# Shaping a nanobody against a bacterial hydrolase

The starting design is a 126-residue nanobody, and the prediction cannot place it reliably on its target, a bacterial hydrolase.

Target sequence: MRITREHSLGLIVDIQERLLPHIHNHEVLERNTILLIRGLQILKVPLTVTEQYPKGLGGTVEPVKKWLETDEFIEKTAFSCCDEPRFAEKLNLMSKRFVMIAGIEAHVCVLQTALDLLANGYQPVVVTDCVGSRKEGDRDIALRRMIQEKVLLTTTESILFELARVSGTDAFKAISRLVK

Starting nanobody: QVQLVESGGGLVQAGGSLRLSCAVSGRTSSTLRAGWFRQAPGKEREFVATIQWFAGFTLYADSVKGRFTISRDTAKNMVFLQMNSLKIEDTALYYCAVNTRLTSVSIQRPEAYNYWGQGTQVTVSS

Predicted structure:
């Protein structure tokens, strides 16, 4: 099934000051997440951002935060975003079928959120070059479980071009320049 | 509190059509999804169809695909089930259901829905 920008939202999970430095390959993850954020905003795909217990774990890291157009970050103490009432309310009001997911940790908050989204009739689309865990093995097993559970997997460049749909538009040119 | 009242059931010949309605009242602003389930005598309640409240995306049981259509009117807080090409095995008590909270249980299972109507009988004769 083809993913369309009018039916999509982006979800950026817990990319926080005291979590990100411990993530395997975090510099690449941060760079790819910035590309994803910039691309989704060019395409007018709305974004939602979560933070796990930011009083203790800090806020969304500045290199990511400065690219975010949204001024609302949803704080949670549950691992699944779906167990946070404010996220559930926003998800219902936005009424998007496809949820692009980036963030950390792949085997905890990302996995549990993706499974809960499926249970509730949404289609999670995990952007694999934008998710990570402290240990690479935990990420790899989480992705395998996501495949088994029928979570869709993609990459930053792949999803941005899938949403852009056609070449030659201003949006396509902006996406093409961004990912080069 | 949410209250659900089904209507439109009745007796119909095989091959015929019926349209079920469900009025949703009370605290309706939190509705996330609506569905139809059915229960034949001596059987467990089985999934028929479900619809996301605002987005309108639908899912159907294999046994009713192409014959039944679920819809809703969010302004009037109504849920509908259009049943075409009815078969004798469609005979059952039909229940309307909604959920108001995200769940970790499949939306095809009755446990995913926290408010239920009393049911309306559909009887298909040969």
């Amino acid at each position: 099934m083809r993913i369309t920008r009018e039916h999509s939202l982006g979800l950026i999970v817990d990319i926080q000051e005291r979590l990100l430095p411990h993530i395997h390959n975090h510099e690449v993850l941060e760079r790819n997440t910035i590309l994803l954020i910039r691309g989704l905003q060019i395409l007018k795909v709305p974004l939602t951002v979560t933070e796990q217990y930011p009083k203790g774990l800090g806020g969304t890291v500045e290199p990511v935060k400065k690219w975010l157009e949204t001024d609302e970050f949803i704080e949670k103490t549950a691992f699944s975003c779906c167990d946070e009432p404010r996220f559930a309310e926003k998800l219902n009001l936005m009424s998007k079928r496809f949820v692009m997911i980036a963030g950390i940790e792949a085997h905890v908050c990302v996995l549990q959120t993706a499974l809960d989204l499926l249970a509730n009739g949404y289609q999670p689309v995990v952007v694999t070059d934008c998710v990570g865990s402290r240990k690479e093995g935990d990420r790899d097993i989480a992705l395998r479980r996501m495949i088994q559970e029928k979570v869709l997997l993609t990459t930053t460049e792949s999803i941005l071009f899938e949403l852009a749909r056609v070449s030659g538009t201003d949006a396509f040119k902006a996406i093409s320049r961004l990912v080069k | 509190q949410v209250q659900l009242v089904e209507s439109g059931g009745g007796l119909v010949q095989a091959g015929g059509s019926l349209r079920l309605s469900c009025a949703v009242s009370g605290r309706t602003s939190s509705t996330l999804r609506a569905g139809w389930f059915r229960q034949a005598p001596g059987k467990e309640r089985e999934f028929v169809a479900t619809i996301q409240w605002f987005a309108g995306f639908t899912l159907y049981a294999d046994s009713v695909k192409g014959r039944f259509t679920i819809s809703r009117d969010t302004a009037k807080n109504m849920v509908f089930l259009q049943m075409n090409s009815l078969k004798i095995e469609d005979t059952a008590l039909y229940y309307c259901a909604v959920n108001t909270r995200l769940t970790s249980v499949s939306i095809q299972r009755p446990e995913a829905y926290n408010y239920w109507g009393q049911g309306t009988q559909v009887t298909v004769s040969s």

All structures and outcomes here are computed, with changes in binding reflecting how a model rates each predicted interface. Each candidate is made from the running best and compared with it. Mutations are always in the nanobody, whose binding loops are CDR1, CDR2 and CDR3. Numbering is sequential along each chain rather than following an antibody scheme.

## Across the three loops

What does R33Y do in CDR1?

Result: Predicted binding is about the same, and the starting design stays. Neither version has a dependable pose, so there are no contacts to compare.

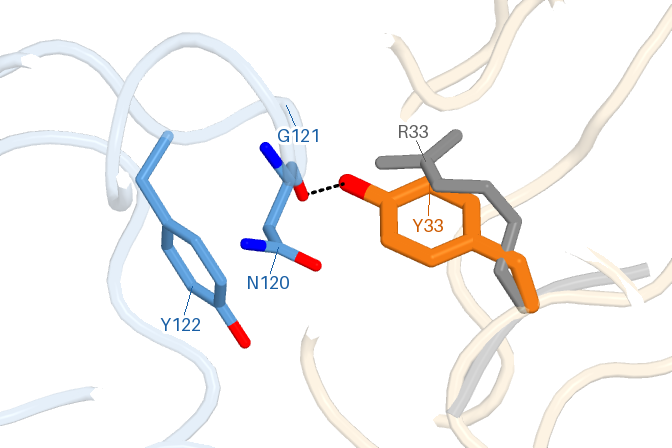
R33Y near target N120, G121 and Y122, with the old side chain gray, the new one orange and target residues blue. Dashes in these pictures mark polar contacts in a single prediction; only those that persist from model to model count as bonds in the text.

How does Q52S/L102T, spanning CDR2 and CDR3, fare?

Result: This candidate is predicted to bind worse and is dropped. Both side chains shrink, but the placement remains uncertain and offers no explanation.

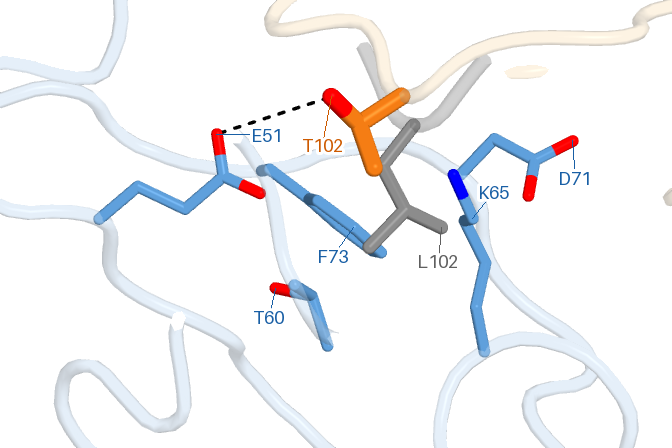
L102T with target E51, T60, K65, D71 and F73, the old binder overlaid on the new pose.

What follows from Q52I/L59F in CDR2?

Result: The modelled interaction gets stronger, and the pair is carried forward. A credible pose appears, with F59 resting on target G121 and I52 grazing target N120, G121 and Y122. Glycine has no side chain, so its exposed backbone may suit a flat ring, though neither mutation can be credited alone.

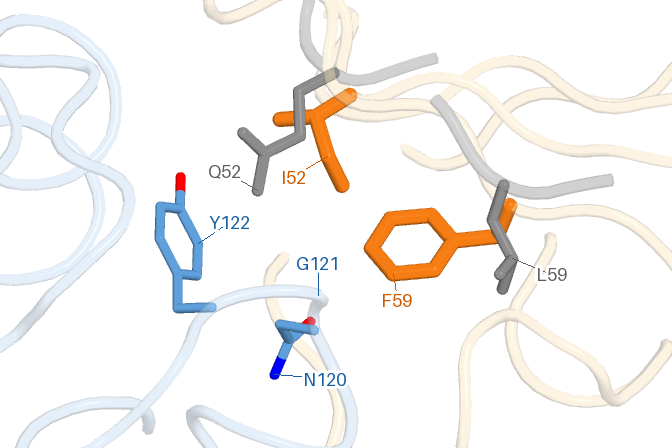
Q52I/L59F beside target N120, G121 and Y122.

## CDR1, CDR3 and the target's helices

What happens with L32F in CDR1?

Result: It is predicted to be advantageous and joins the running best. Leucine lies against target N92, while phenylalanine also reaches target A88, and the backbone of nanobody T31 gains a hydrogen bond to N92. The broader ring probably seats the loop more fully on this helix.

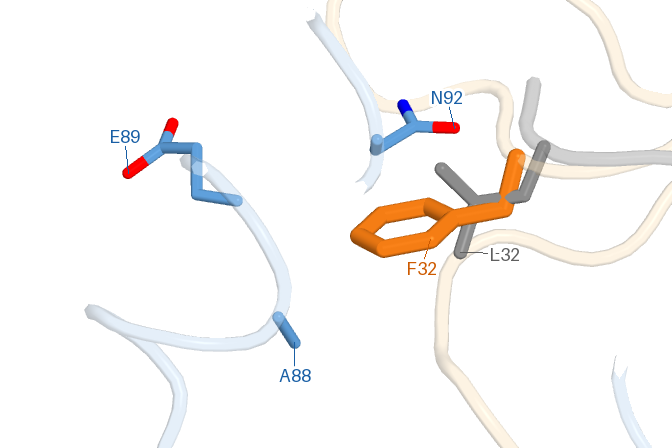
L32F with target A88, E89 and N92.

How does CDR3 respond to L102Y/I107V?

Result: The candidate is predicted to bind far worse and is discarded. Beforehand, L102 nestles against target C82, A88 and N120, while I107 lies on N120 and makes a backbone-to-backbone hydrogen bond with target A119. Afterwards, no reliable pose remains. Tyrosine may be too bulky here, but the shorter valine could also contribute.

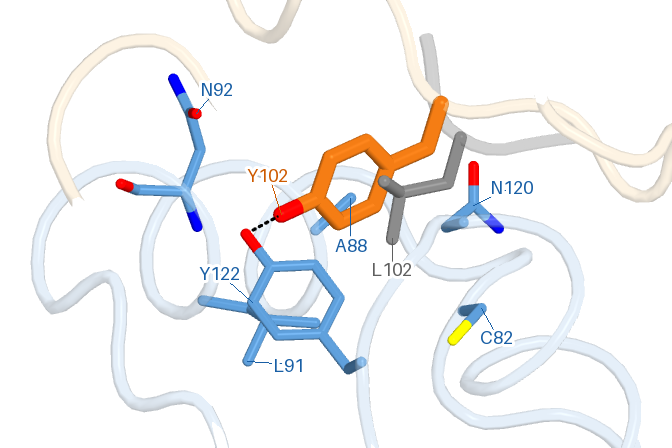
L102Y among target C82, A88, L91, N92, N120 and Y122.

What is the effect of R33L in CDR1?

Result: The modelled interaction weakens, so arginine stays for now. R33 hydrogen-bonds to the backbone of target N120 and leans on N120 and Y122. Leucine's side chain cannot hydrogen-bond and only brushes N120, apparently offering nothing in exchange for the lost contacts.

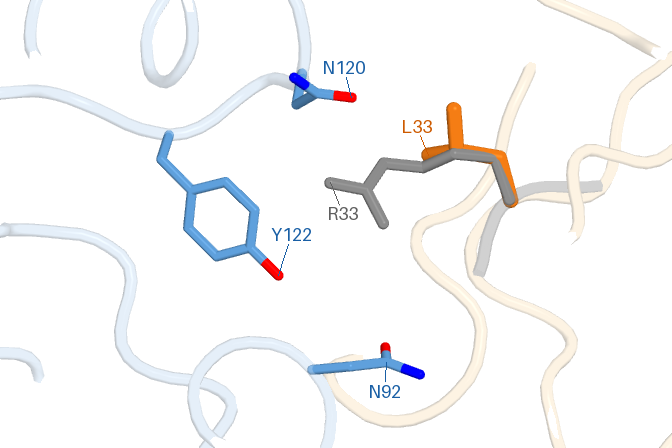
R33L near target N92, N120 and Y122.

What does L102T do on its own in CDR3?

Result: It is predicted to be damaging, and leucine is kept. Threonine still meets target A88 and N120, but trades packing on target C82 for a hydrogen bond to its backbone. Nanobody S30 also gains a hydrogen bond to target E89. The new bonds seem a poor substitute for leucine's nonpolar bulk.

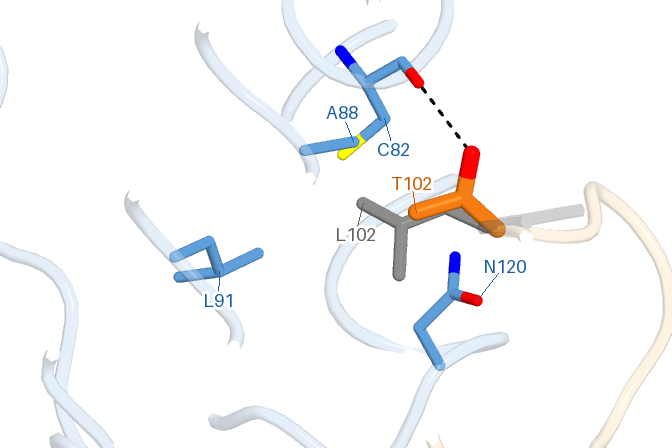
L102T with target C82, A88, L91 and N120.

## CDR2, its neighbours and the target's helix and loops

Where does F54E/A55V in CDR2 lead?

Result: The modelled interaction gets much weaker, and both mutations are dropped. F54 had covered target N92 and L93, with A55 just reaching target M94 and S95, but the pose is now uncertain. A negative charge beside L93 or a branched side chain at 55 could be responsible.

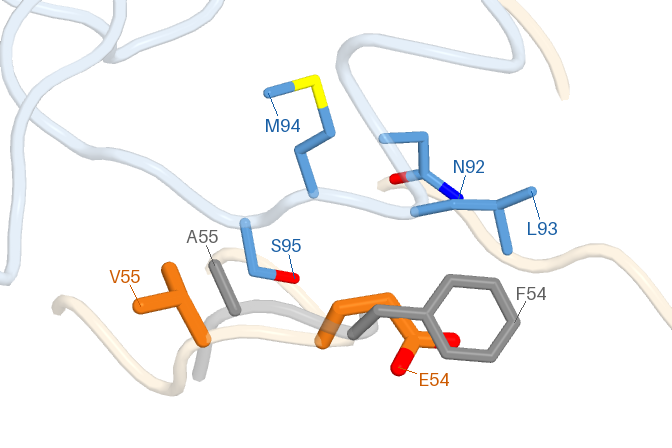
F54E/A55V beside target N92, L93, M94 and S95.

How about T31I in CDR1?

Result: This candidate is predicted to bind better and becomes the running best. Both residues hydrogen-bond to target N92 through their backbone, so the contacts do not explain the gain.

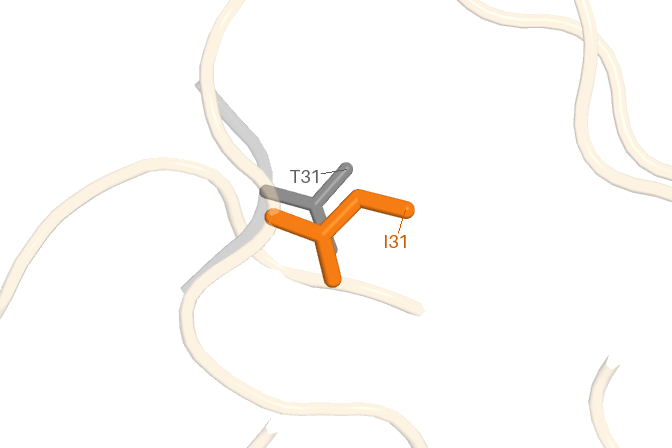
T31I, with no target residue close enough to be drawn.

What comes of F57H/S104G, in CDR2 and CDR3?

Result: The pair is predicted to be severely damaging and is not kept. F57 lies against target K96 and R97, whereas histidine retains only R97. Serine and glycine at 104 both skim target D116 and A119. Phenylalanine may better suit the long hydrocarbon stems of lysine and arginine, but glycine might also loosen CDR3.

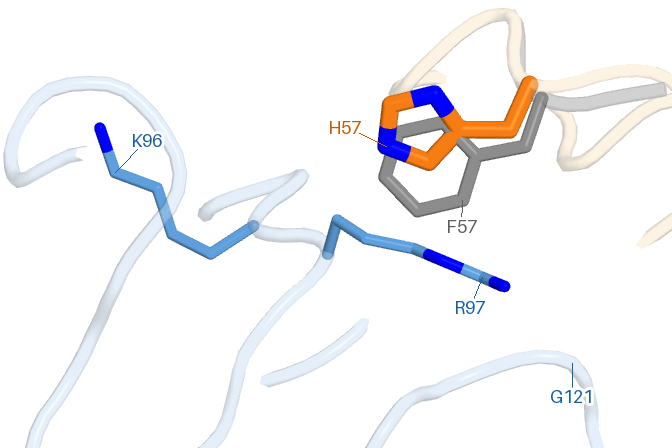
F57H with target K96, R97 and G121.

What does R33T do in CDR1?

Result: The modelled interaction strengthens, and T33 is carried forward. Arginine's contacts with target N120 and Y122 disappear, and threonine makes no lasting contact of its own, yet nanobody L102 now reaches target L91. Since leucine at 33 did worse, removing arginine is not enough. A smaller, polar residue may give CDR3 room to settle.

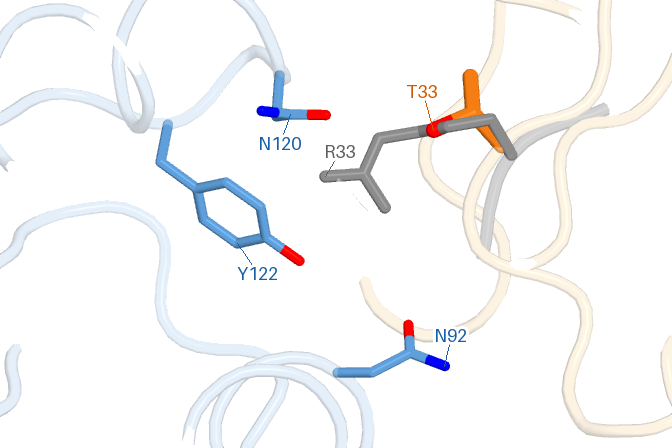
R33T near target N92, N120 and Y122.

## CDR2 along the target's surface

What difference does F59Y make?

Result: It is predicted to be tolerated, without a clear gain, so F59 stays. Both rings rest on target G121, and tyrosine adds a hydrogen bond to its backbone. That bond may only repay the cost of taking the hydroxyl out of water.

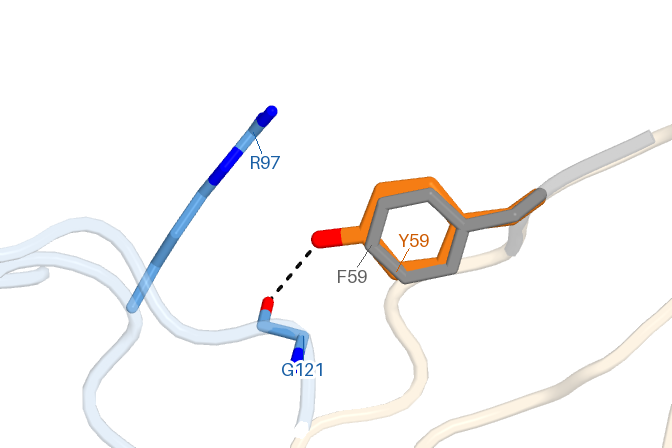
F59Y with target R97 and G121.

How does A55Y/R101S, in CDR2 and CDR3, compare?

Result: The candidate is predicted to bind worse and is set aside. Tyrosine keeps alanine's contact with target S95 and adds target R97, while either residue at 101 only grazes target N120. Nanobody I52 gains packing on target G121, but F57 loses target K96. The large ring may displace F57, although R101S cannot be ruled out.

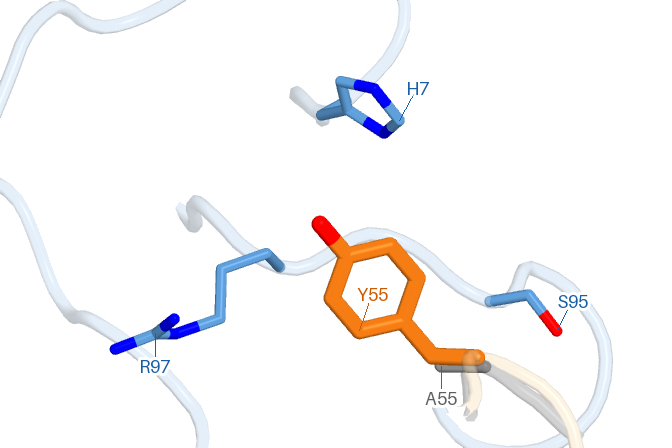
A55Y with target H7, S95 and R97.

What happens with F54R?

Result: The modelled interaction is essentially unchanged, and F54 remains. Arginine covers target N92 and L93 as phenylalanine does, probably using its long stem, so this position can evidently take a positive charge.

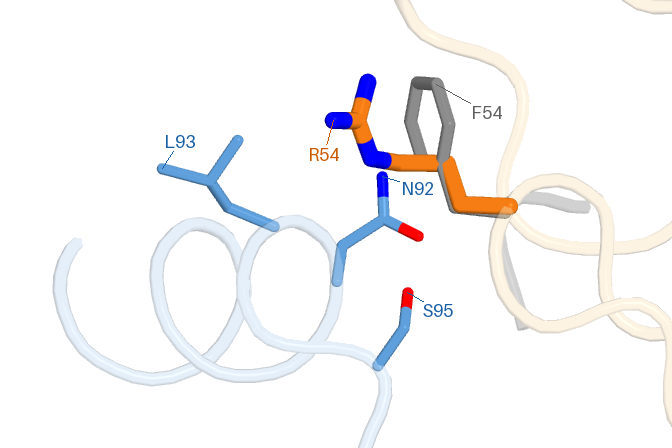
F54R beside target N92, L93 and S95.

What about F54M?

Result: Predicted binding holds about level, and the running best stands. Methionine keeps target N92 but loses L93, and nanobody F57 slips off target K96. Those two contacts therefore seem dispensable here, which cautions against blaming the earlier setbacks on K96 alone.

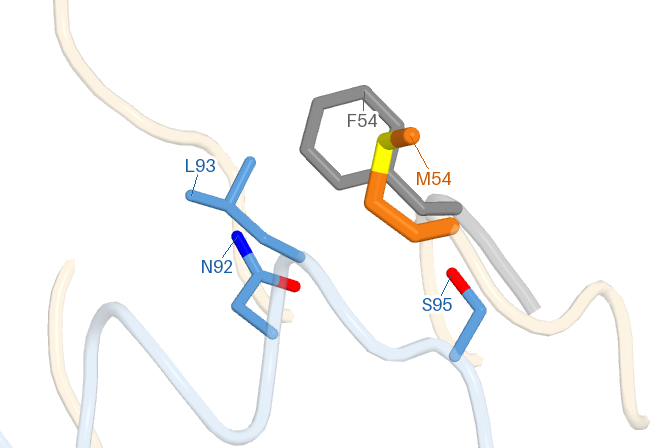
F54M beside target N92, L93 and S95.

## What this target wants from a binder

The overall best carries T31I/L32F/R33T/Q52I/L59F. It has a confidently modelled interface and is predicted to bind far better than the starting design.

Its sequence: QVQLVESGGGLVQAGGSLRLSCAVSGRTSSIFTAGWFRQAPGKEREFVATIIWFAGFTFYADSVKGRFTISRDTAKNMVFLQMNSLKIEDTALYYCAVNTRLTSVSIQRPEAYNYWGQGTQVTVSS

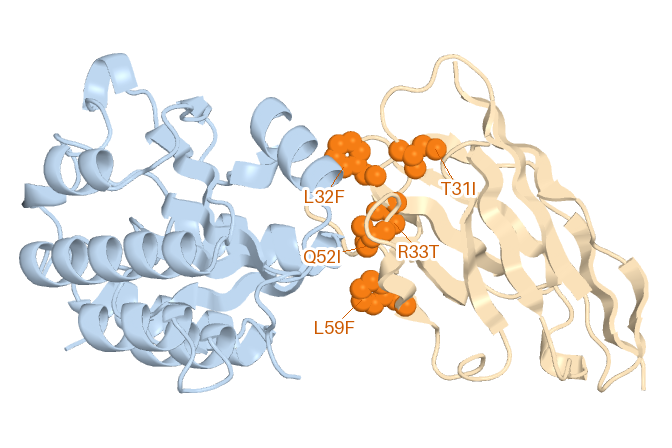
The whole final complex, with the target pale blue, the nanobody pale orange and side chains that differ from the start as orange spheres.

The predictions favor nonpolar side chains supported by backbone hydrogen bonds. On the nanobody, F32 covers target A88 and N92, and L102 fits among target C82, A88, L91 and N120. In CDR2, F57 lies along target K96 and R97, and either phenylalanine or tyrosine at 59 suits target G121. Position 54 accepts phenylalanine, arginine or methionine against target N92. The backbones of nanobody I31, T103 and I107 bond to target N92, N120 and A119, respectively.

The predictions also favor isoleucine at 31 and a small threonine at 33, though neither side chain steadily touches the target. I52 is supported only together with F59.

They argue against leucine at 33 and threonine at 102, and against the pairs Q52S/L102T, L102Y/I107V, F54E/A55V, F57H/S104G and A55Y/R101S, where the blame cannot be divided. An extra hydrogen bond alone is no reason to expect stronger binding.